# Designing a minibinder against a bacterial acyltransferase

This site mixes greasy helical surface with loops and charged side chains. A binder must cover the nonpolar parts while repaying any polar group it strips of water. The target is a putative UDP-3-O-[3-hydroxymyristoyl] glucosamine N-acyltransferase from Escherichia coli, possibly just one domain of it. All structures, and every rise or fall in binding, are computed predictions unconfirmed by measurement.

Target sequence: MFSALDIKTLMQGTLYGDPSLRVDTIRPIHSPLVGGLSIVMTPGDLLHIPTTGADIIIGPEEIISSNAKAKIVVDYLNVNNLNKVLRYYKVHKYRLFEQENTSTIPDVYIGKHCQIGMNCHFMPGVKIMNCVTIGDNVAIHANTVIKEGTIIGNDVIIDSNNSIGNL

Starting 74-residue binder: GLVTRTLTITVNGITYTLTSEMDKDDIEEWEEEILDLAIDVLEEIDKQEFESEEDKEEAQESVIEQMNELWESQ

This is the structural model for those sequences.
């Protein structure tokens, strides 16, 4: 669940409405469902502003006229900025899921929806949380935690007892 | 009731497919599965090498357009 203030900060936009308003999903702006976050991605999306059920909308100044409880106006929405919102959603969604260890390696935890490359070595006590991406030839030493949504490249060695990630 | 649906996104000649049994009346499940497929394809694009940043952006924009088309086809 994420707040209008969090989304405003992530998008570097201007917030109109309650900064503490929270949503738990992203929906198409034309969704028949009430609630959630919607994004004006195309000019055609503007047609739905008068009727959308969204609680929070991201888009150009035209969204100010909507009935949404919070509006986050951005000067520019490109694919790079949109990916920030989509990635933020994915990480927060999987924090709500029940914890499940997918690892067969003794004393190693690997959460759900991870992508892990070839020739990786994880020492005892390593915890790889949900939605982590790890490249090839990565070694992670004992008791290090890789936080949800972290992306680690190739040919990386991470020392023991670290907490890695930006969430 | 449950129906079998196949969701596809095609980018750079590669077709990404999700086939799932879903309750046809569960609109939220449909919206979420489409969103999840699009995000997964965007993550695959991040792993690929492109000749230019413009080519990468075009691929990403194509994924977003296809996500919207799937959302509208419900």
């Amino acid at each position: 669940m994420f707040s209008a203030l969090d989304i405003k900060t992530l998008m570097q936009g201007t917030l109109y409405g309650d900064p503490s308003l929270r949503v738990d999903t992203i929906r198409p702006i034309h969704s028949p469902l009430v609630g959630g976050l919607s994004i004006v991605m195309t000019p055609g999306d503007l047609l739905h502003i008068p009727t959308t059920g969204a609680d929070i909308i991201i888009g150009p100044e035209e969204i100010i006229s909507s009935n949404a409880k919070a509006k986050i106006v951005v000067d520019y929405l490109n694919v790079n900025n949109l990916n920030k919102v989509l990635r933020y959603y994915k990480v927060h969604k999987y924090r709500l899921f029940e914890q499940e260890n997918t690892s067969t390696i003794p004393d190693v935890y690997i959460g759900k929806h991870c992508q892990i490359g070839m020739n990786c070595h994880f020492m005892p006590g390593v915890k790889i949380m949900n939605c982590v991406t790890i490249g090839d030839n990565v070694a992670i030493h004992a008791n290090t935690v890789i936080k949800e949504g972290t992306i680690i490249g190739n040919d990386v060695i991470i020392d023991s007892n670290n907490s890695i990630g930006n969430l | 009731g449950l129906v079998t649906r196949t969701l596809t996104i095609t980018v750079n000649g590669i077709t990404y497919t999700l086939t799932s049994e879903m309750d046809k009346d569960d609109i939220e499940e449909w919206e979420e599965e489409i969103l999840d497929l699009a995000i997964d394809v965007l993550e695959e694009i991040d792993k690929q090498e492109f000749e230019s940043e413009e080519d990468k952006e075009e691929a990403q924009e194509s994924v977003i357009e296809q996500m919207n088309e799937l959302w509208e086809s419900q």

Each mutant carries changes to the binder and is compared with the current lead, initially the starting design. It takes over only if it ranks higher.

## Lysine in place of Glu31, phenylalanine in place of Trp71

Q: What follows from a charge reversal and a smaller aromatic ring?

A: The mutant ranks far lower, with no reliable pose. In the lead, Glu31 forms a salt bridge with target Arg27 and a hydrogen bond with target Ser31. Trp71 rests on target Pro28 and makes a backbone hydrogen bond with target His30. Either change could disturb this loop contact.

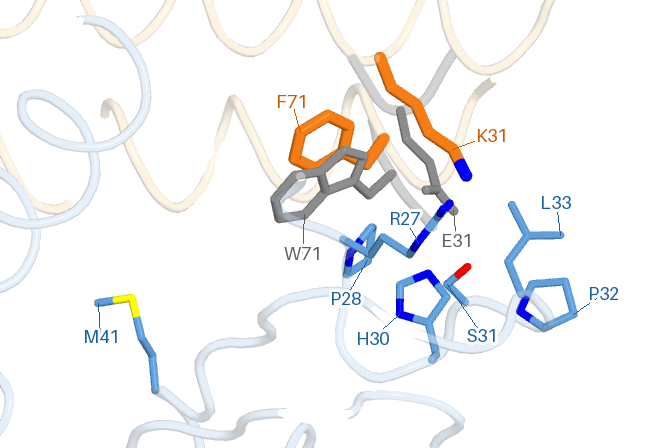
Lys31 and Phe71 near target Arg27, Pro28 and His30, with old side chains gray, new ones orange and target residues blue. The close-ups each come from a single predicted structure, whose polar contacts are dashed; some don't hold up in repeat predictions, and the text doesn't count them.

## Leucine in place of Ile27, histidine in place of Ile39

Q: How does the first helix take these changes?

A: Predicted affinity is lower. Leu27 keeps isoleucine's contacts with target Pro32 and Leu33. His39 still meets target Leu86 and Lys90 but trades Tyr89 for Arg87, and binder Glu43 switches its salt bridge from Lys90 to Arg87. A polar ring may suit this greasy spot poorly.

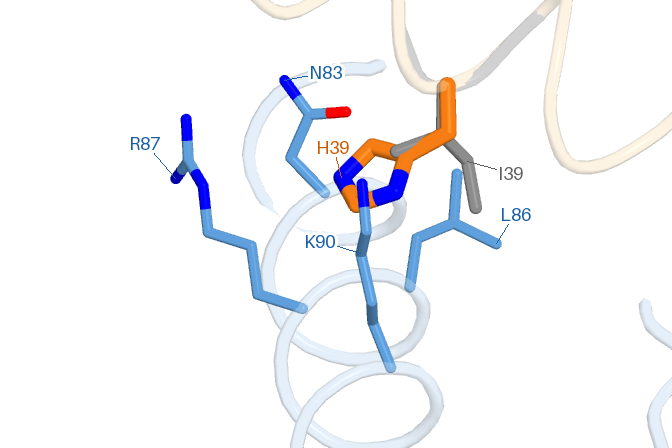
His39 near target Leu86, Arg87 and Lys90, with the old binder overlaid on the new pose.

## Methionine in place of Trp71, glutamine in place of Glu72

Q: What do flexible, neutral residues do at the second helix's end?

A: They give a predicted loss and an uncertain pose. The originals touch target Pro28 and His30, and methionine may be a weak substitute for a broad, rigid ring.

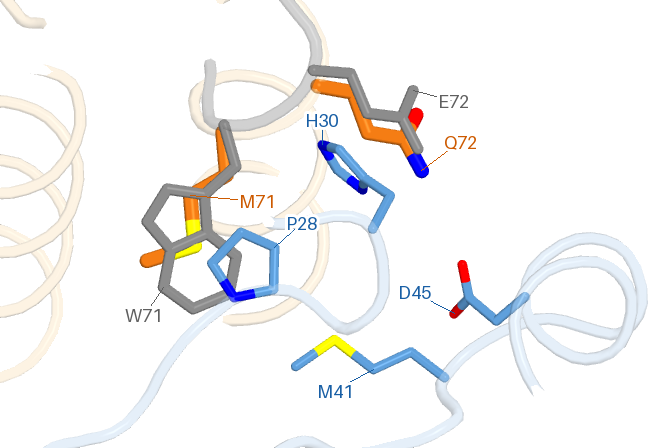
Met71 and Gln72 near target Pro28 and His30.

## Phenylalanine in place of Leu35, valine in place of Ile64

Q: What if one hydrophobic residue grows while another shrinks?

A: This is a poorer predicted binder, with no dependable placement. Leu35 normally sits against target Ile26 and Tyr89, and Ile64 against target Leu82. Either fit may depend on shape.

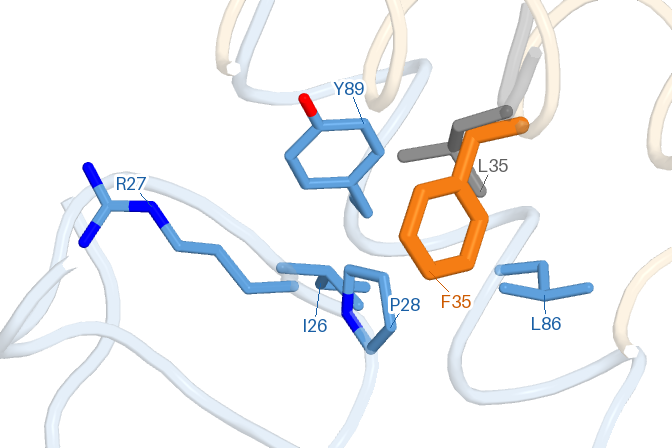
Phe35 near target Ile26, Leu86 and Tyr89.

## Glutamate in place of Met67, phenylalanine in place of Asn68

Q: How does moving the nonpolar side chain along one position fare?

A: The mutant ranks lower. Phe68 takes over Met67's contact with target Met41, which Asn68 only grazed, while Glu67 finds no lasting partner. New hydrogen bonds elsewhere do not rescue it. Placing an acid near target Asp45 may be costly.

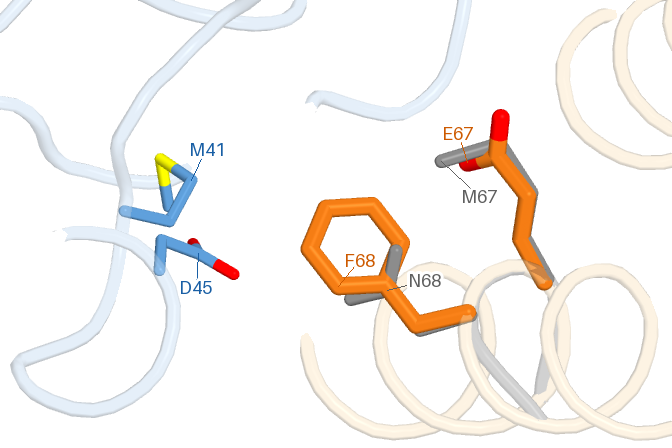
Glu67 and Phe68 near target Met41 and Asp45, with the old binder overlaid on the new pose.

## Aspartate in place of Glu31, arginine in place of Glu44

Q: What comes of a shorter acid and a reversed charge?

A: Predicted affinity is about the same. Asp31 keeps target Pro28 but loses the bonds to Arg27 and Ser31. Binder position 44 has no steady contact either way. Those bonds therefore seem dispensable here, unless Arg44 compensates indirectly.

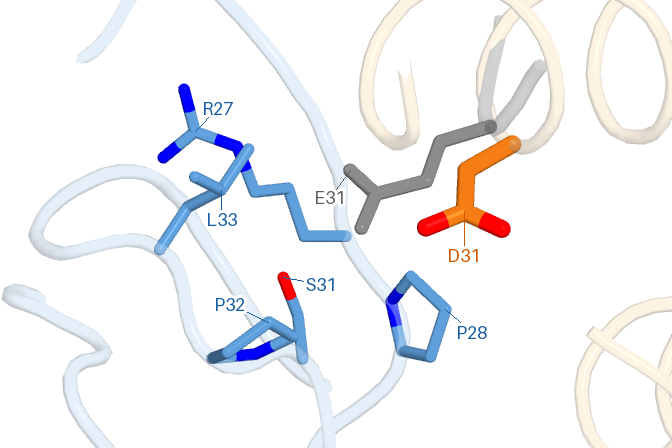
Asp31 near target Arg27, Pro28 and Ser31.

## Phenylalanine in place of Leu35, alanine in place of Glu53

Q: How does Phe35 fare with a different companion?

A: The result is a predicted loss. Phe35 keeps target Ile26 but trades Tyr89 for Leu86, and binder Trp71 loses its hydrogen bond. Ala53 gives up only a glancing contact with target Asn80, so the bulkier ring is the likelier cause.

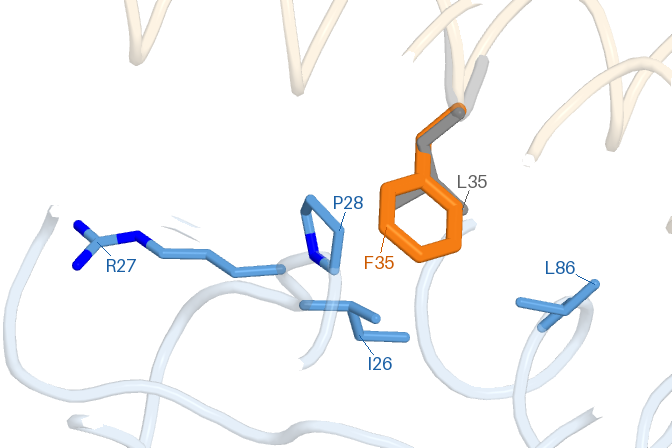
Phe35 near target Ile26 and Leu86, with the old binder overlaid on the new pose.

## Alanine in place of Trp71, aspartate in place of Glu72

Q: What happens when both side chains shorten?

A: The mutant ranks lower. Ala71 still touches target Pro28 but loses the backbone hydrogen bond with target His30, while Asp72 gains a hydrogen bond to that histidine. A methyl group probably covers too little of the loop.

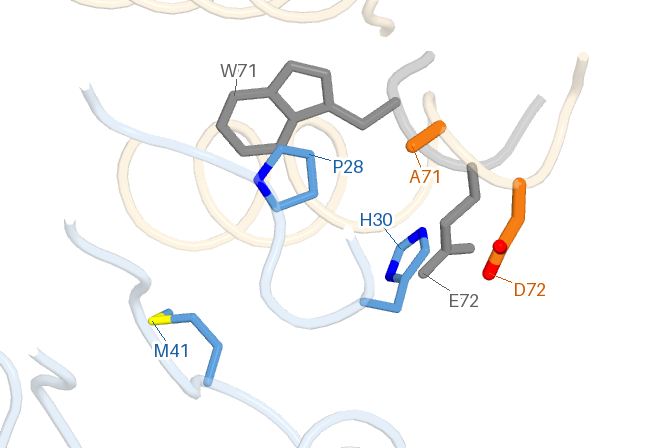
Ala71 and Asp72 near target Pro28 and His30.

## Tryptophan in place of Leu35, serine in place of Trp71

Q: What does relocating the tryptophan do?

A: Predicted affinity is far lower, and the pose is unresolved. Trp35 may crowd leucine's space beside target Ile26 and Tyr89, while Ser71 offers target Pro28 little nonpolar surface.

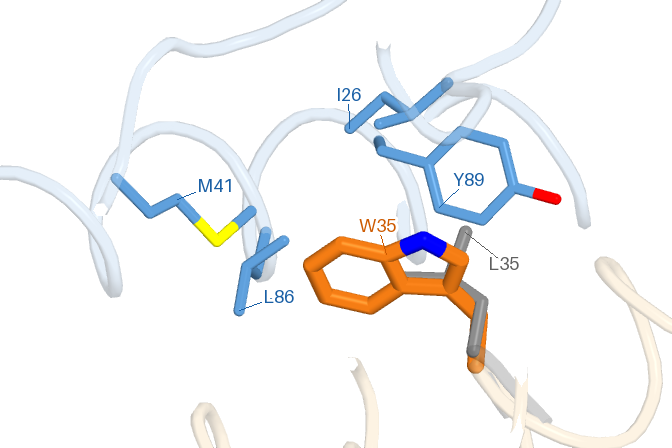
Trp35 near target Ile26 and Tyr89, with the mutant overlaid on the earlier pose.

## Lysine in place of Glu28, lysine in place of Glu72

Q: How do two acid-to-base changes fare?

A: The mutant ranks higher and becomes the current lead, carrying both lysines forward. Lys28 touches target Leu33 but replaces a salt bridge to target Arg27 with a nearby like charge. Lys72 only brushes target His30, which Glu72 lay against. These contacts do not explain the predicted gain.

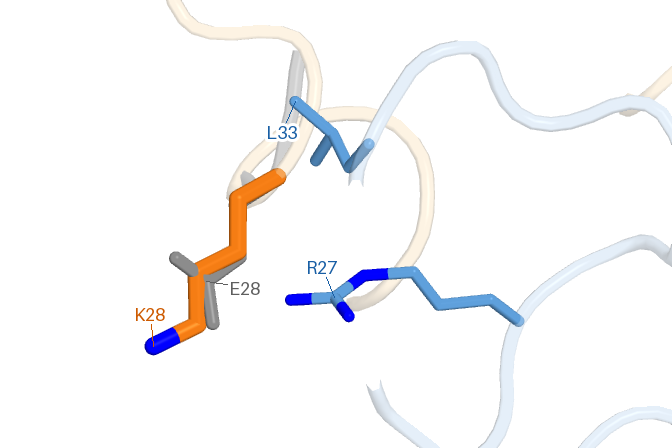
Lys28 near target Arg27 and Leu33.

## Lysine in place of Glu58, tyrosine in place of Ile64

Q: What do a base and a polar aromatic do on the second helix?

A: They make a poorer predicted binder. Ile64 only skims the target in this lead, whereas Tyr64 contacts target Met41, Val79, Leu82 and Leu86 and hydrogen-bonds to Asn83 and nearby backbone. Binder Met67 loses target Met41, and position 58 stays unengaged. The contacts offer no clear reason, and more of them need not help.

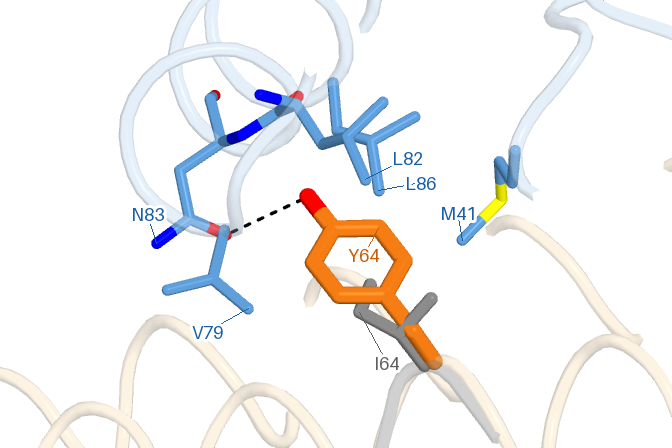
Tyr64 near target Met41, Val79, Leu82, Asn83 and Leu86.

## Valine in place of Asp36, isoleucine in place of Trp71

Q: How are two beta-branched residues received?

A: There is a large predicted loss, with no trustworthy pose. Valine cannot form Asp36's salt bridge with target Lys93, and isoleucine lacks the ring that rested on target Pro28. Both may contribute.

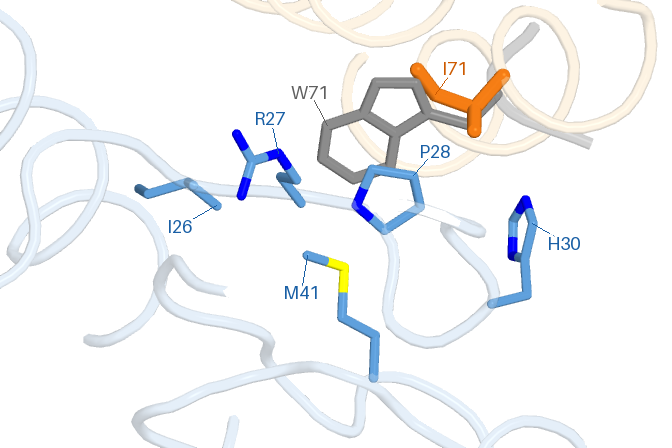
Ile71 near target Pro28 and His30, with the mutant overlaid on the earlier pose.

## Aspartate in place of Glu31, leucine in place of Ile39

Q: What do two conservative changes do together?

A: Predicted affinity is lower. Asp31 again loses target Arg27 and Ser31, while Leu39 retains target Leu86, Tyr89 and Lys90. Asp31 was tolerated earlier, which hints that branching at 39 matters, though the lead now differs too.

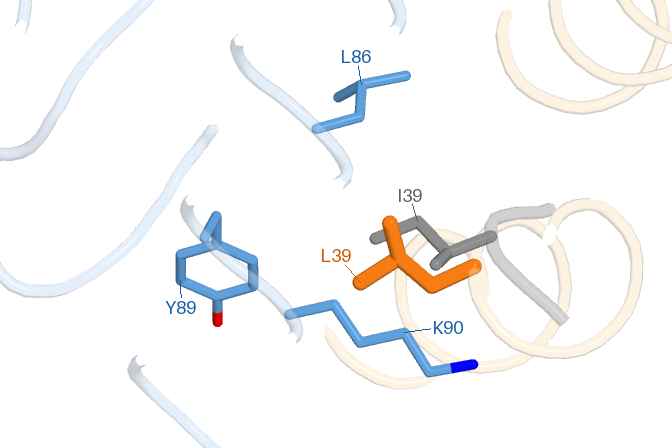
Leu39 near target Leu86, Tyr89 and Lys90.

## Phenylalanine in place of Glu31, tryptophan in place of Asp40

Q: How do aromatics compare with these interface acids?

A: The mutant probably ranks lower. Phe31 lies against target Pro28 and Ser31, and Trp40 has no steady partner. The salt bridges to target Arg27 and Lys90 vanish, and new contacts with target Arg87 may not repay them.

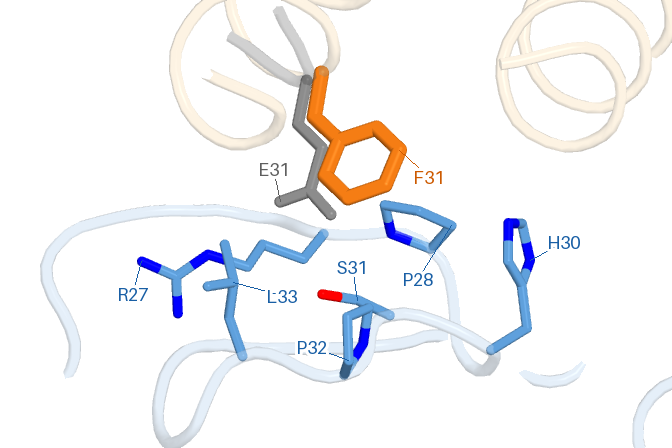
Phe31 near target Arg27, Pro28 and Ser31.

## Valine in place of Lys28, proline in place of Glu31

Q: What happens when these first-helix positions lose their charges?

A: This is a much poorer predicted binder, and its placement is uncertain. Proline lacks a backbone NH and may distort the helix facing target Arg27 and Pro28. Valine may also miss Lys28's contact with target Leu33.

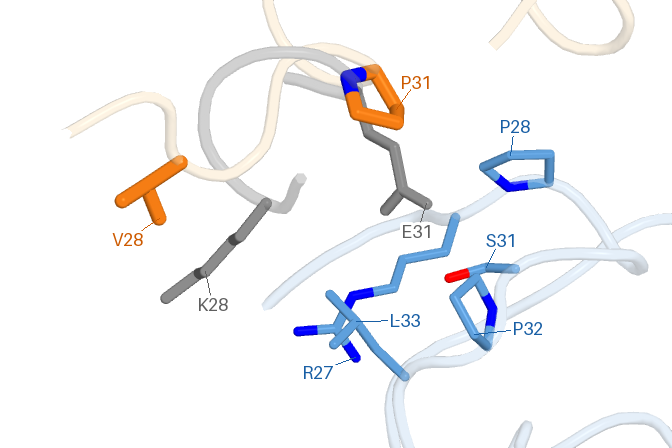
Val28 and Pro31 near target Arg27, Pro28 and Leu33.

## Valine in place of Glu32, leucine in place of Gln60

Q: What does extra nonpolar surface on both helices do?

A: The mutant ranks far lower and adopts a different pose. Val32 meets target Lys90 and Tyr94, whereas Glu32 grazed Thr25, Tyr89 and Lys93. Leu60 keeps Gln60's partner, target Val79, and adds Asn78. The greasier surface may encourage a less favorable arrangement.

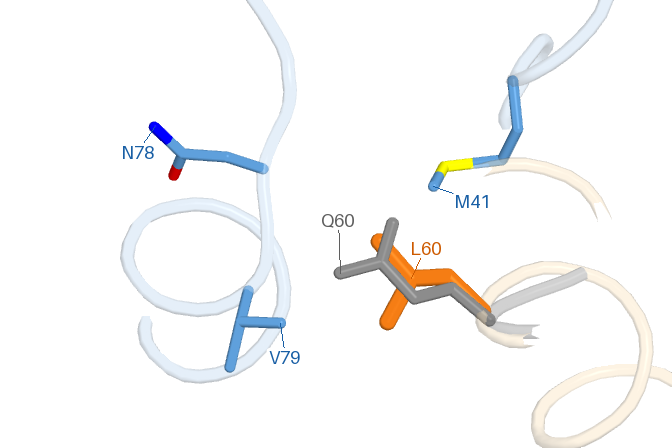
Leu60 near target Asn78 and Val79, with the old binder overlaid on the new pose.

## Lysine in place of Leu18, arginine in place of Asn68

Q: How do new bases on a strand and a helix fare?

A: Predicted affinity is higher, and both changes enter the current lead. Where Asn68 only grazed target Met41, Arg68 lies against it, hydrogen-bonds to target Thr42 and forms a salt bridge with target Asp45. Binder Met67 loses its Met41 contact. Lys18, replacing an unengaged leucine, just brushes target Asn166. Arginine's long stem and charged tip plausibly suit this mixed patch, though neither change is tested alone.

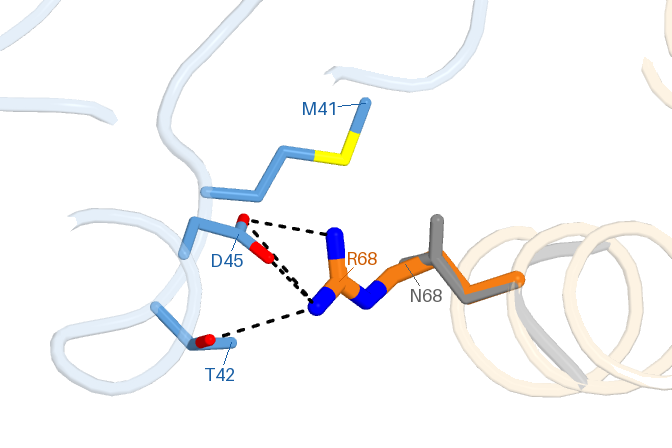
Arg68 near target Met41, Thr42 and Asp45, with the old binder overlaid on the new pose.

## The best design

The final lead carries Lys18, Lys28, Arg68 and Lys72. It ranks far higher than the start, and its interface is predicted with confidence.

Final sequence: GLVTRTLTITVNGITYTKTSEMDKDDIKEWEEEILDLAIDVLEEIDKQEFESEEDKEEAQESVIEQMRELWKSQ

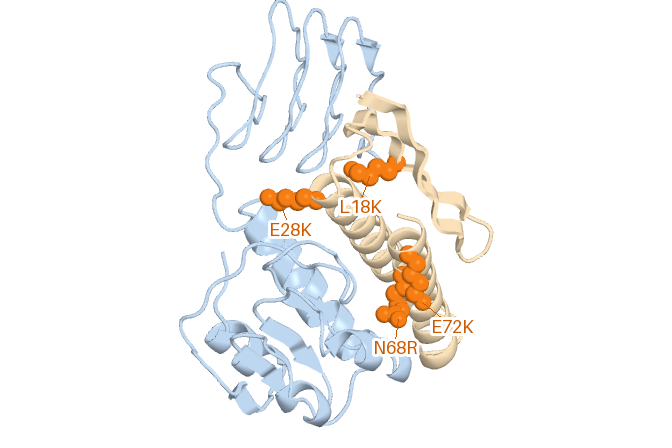
The final complex, with the target pale blue, the binder pale orange and side chains that differ from the start as orange spheres.

## What this target wants

The predictions favor an aliphatic core: binder Ile27 on target Pro32 and Leu33, Leu35 on target Ile26 and Tyr89, Ile39 on target Leu86, Tyr89 and Lys90, and Ile64 on target Leu82. They also favor binder Trp71 against target Pro28, since every mutant replacing it ranks lower.

Around this core, the favored design pairs binder Glu31 with target Arg27, Asp36 with target Lys93, and Asp40 and Glu43 with target Lys90. Binder Arg68 supplies a long base for target Asp45, while the paired lysines at 28 and 72 are favored for unclear reasons.

The predictions discourage aromatics at binder positions 35 and 64, replacing Ile39, lysine or proline at 31, and greasy residues at 32 and 60 together. Because all changes come in pairs, each single-position preference remains an inference.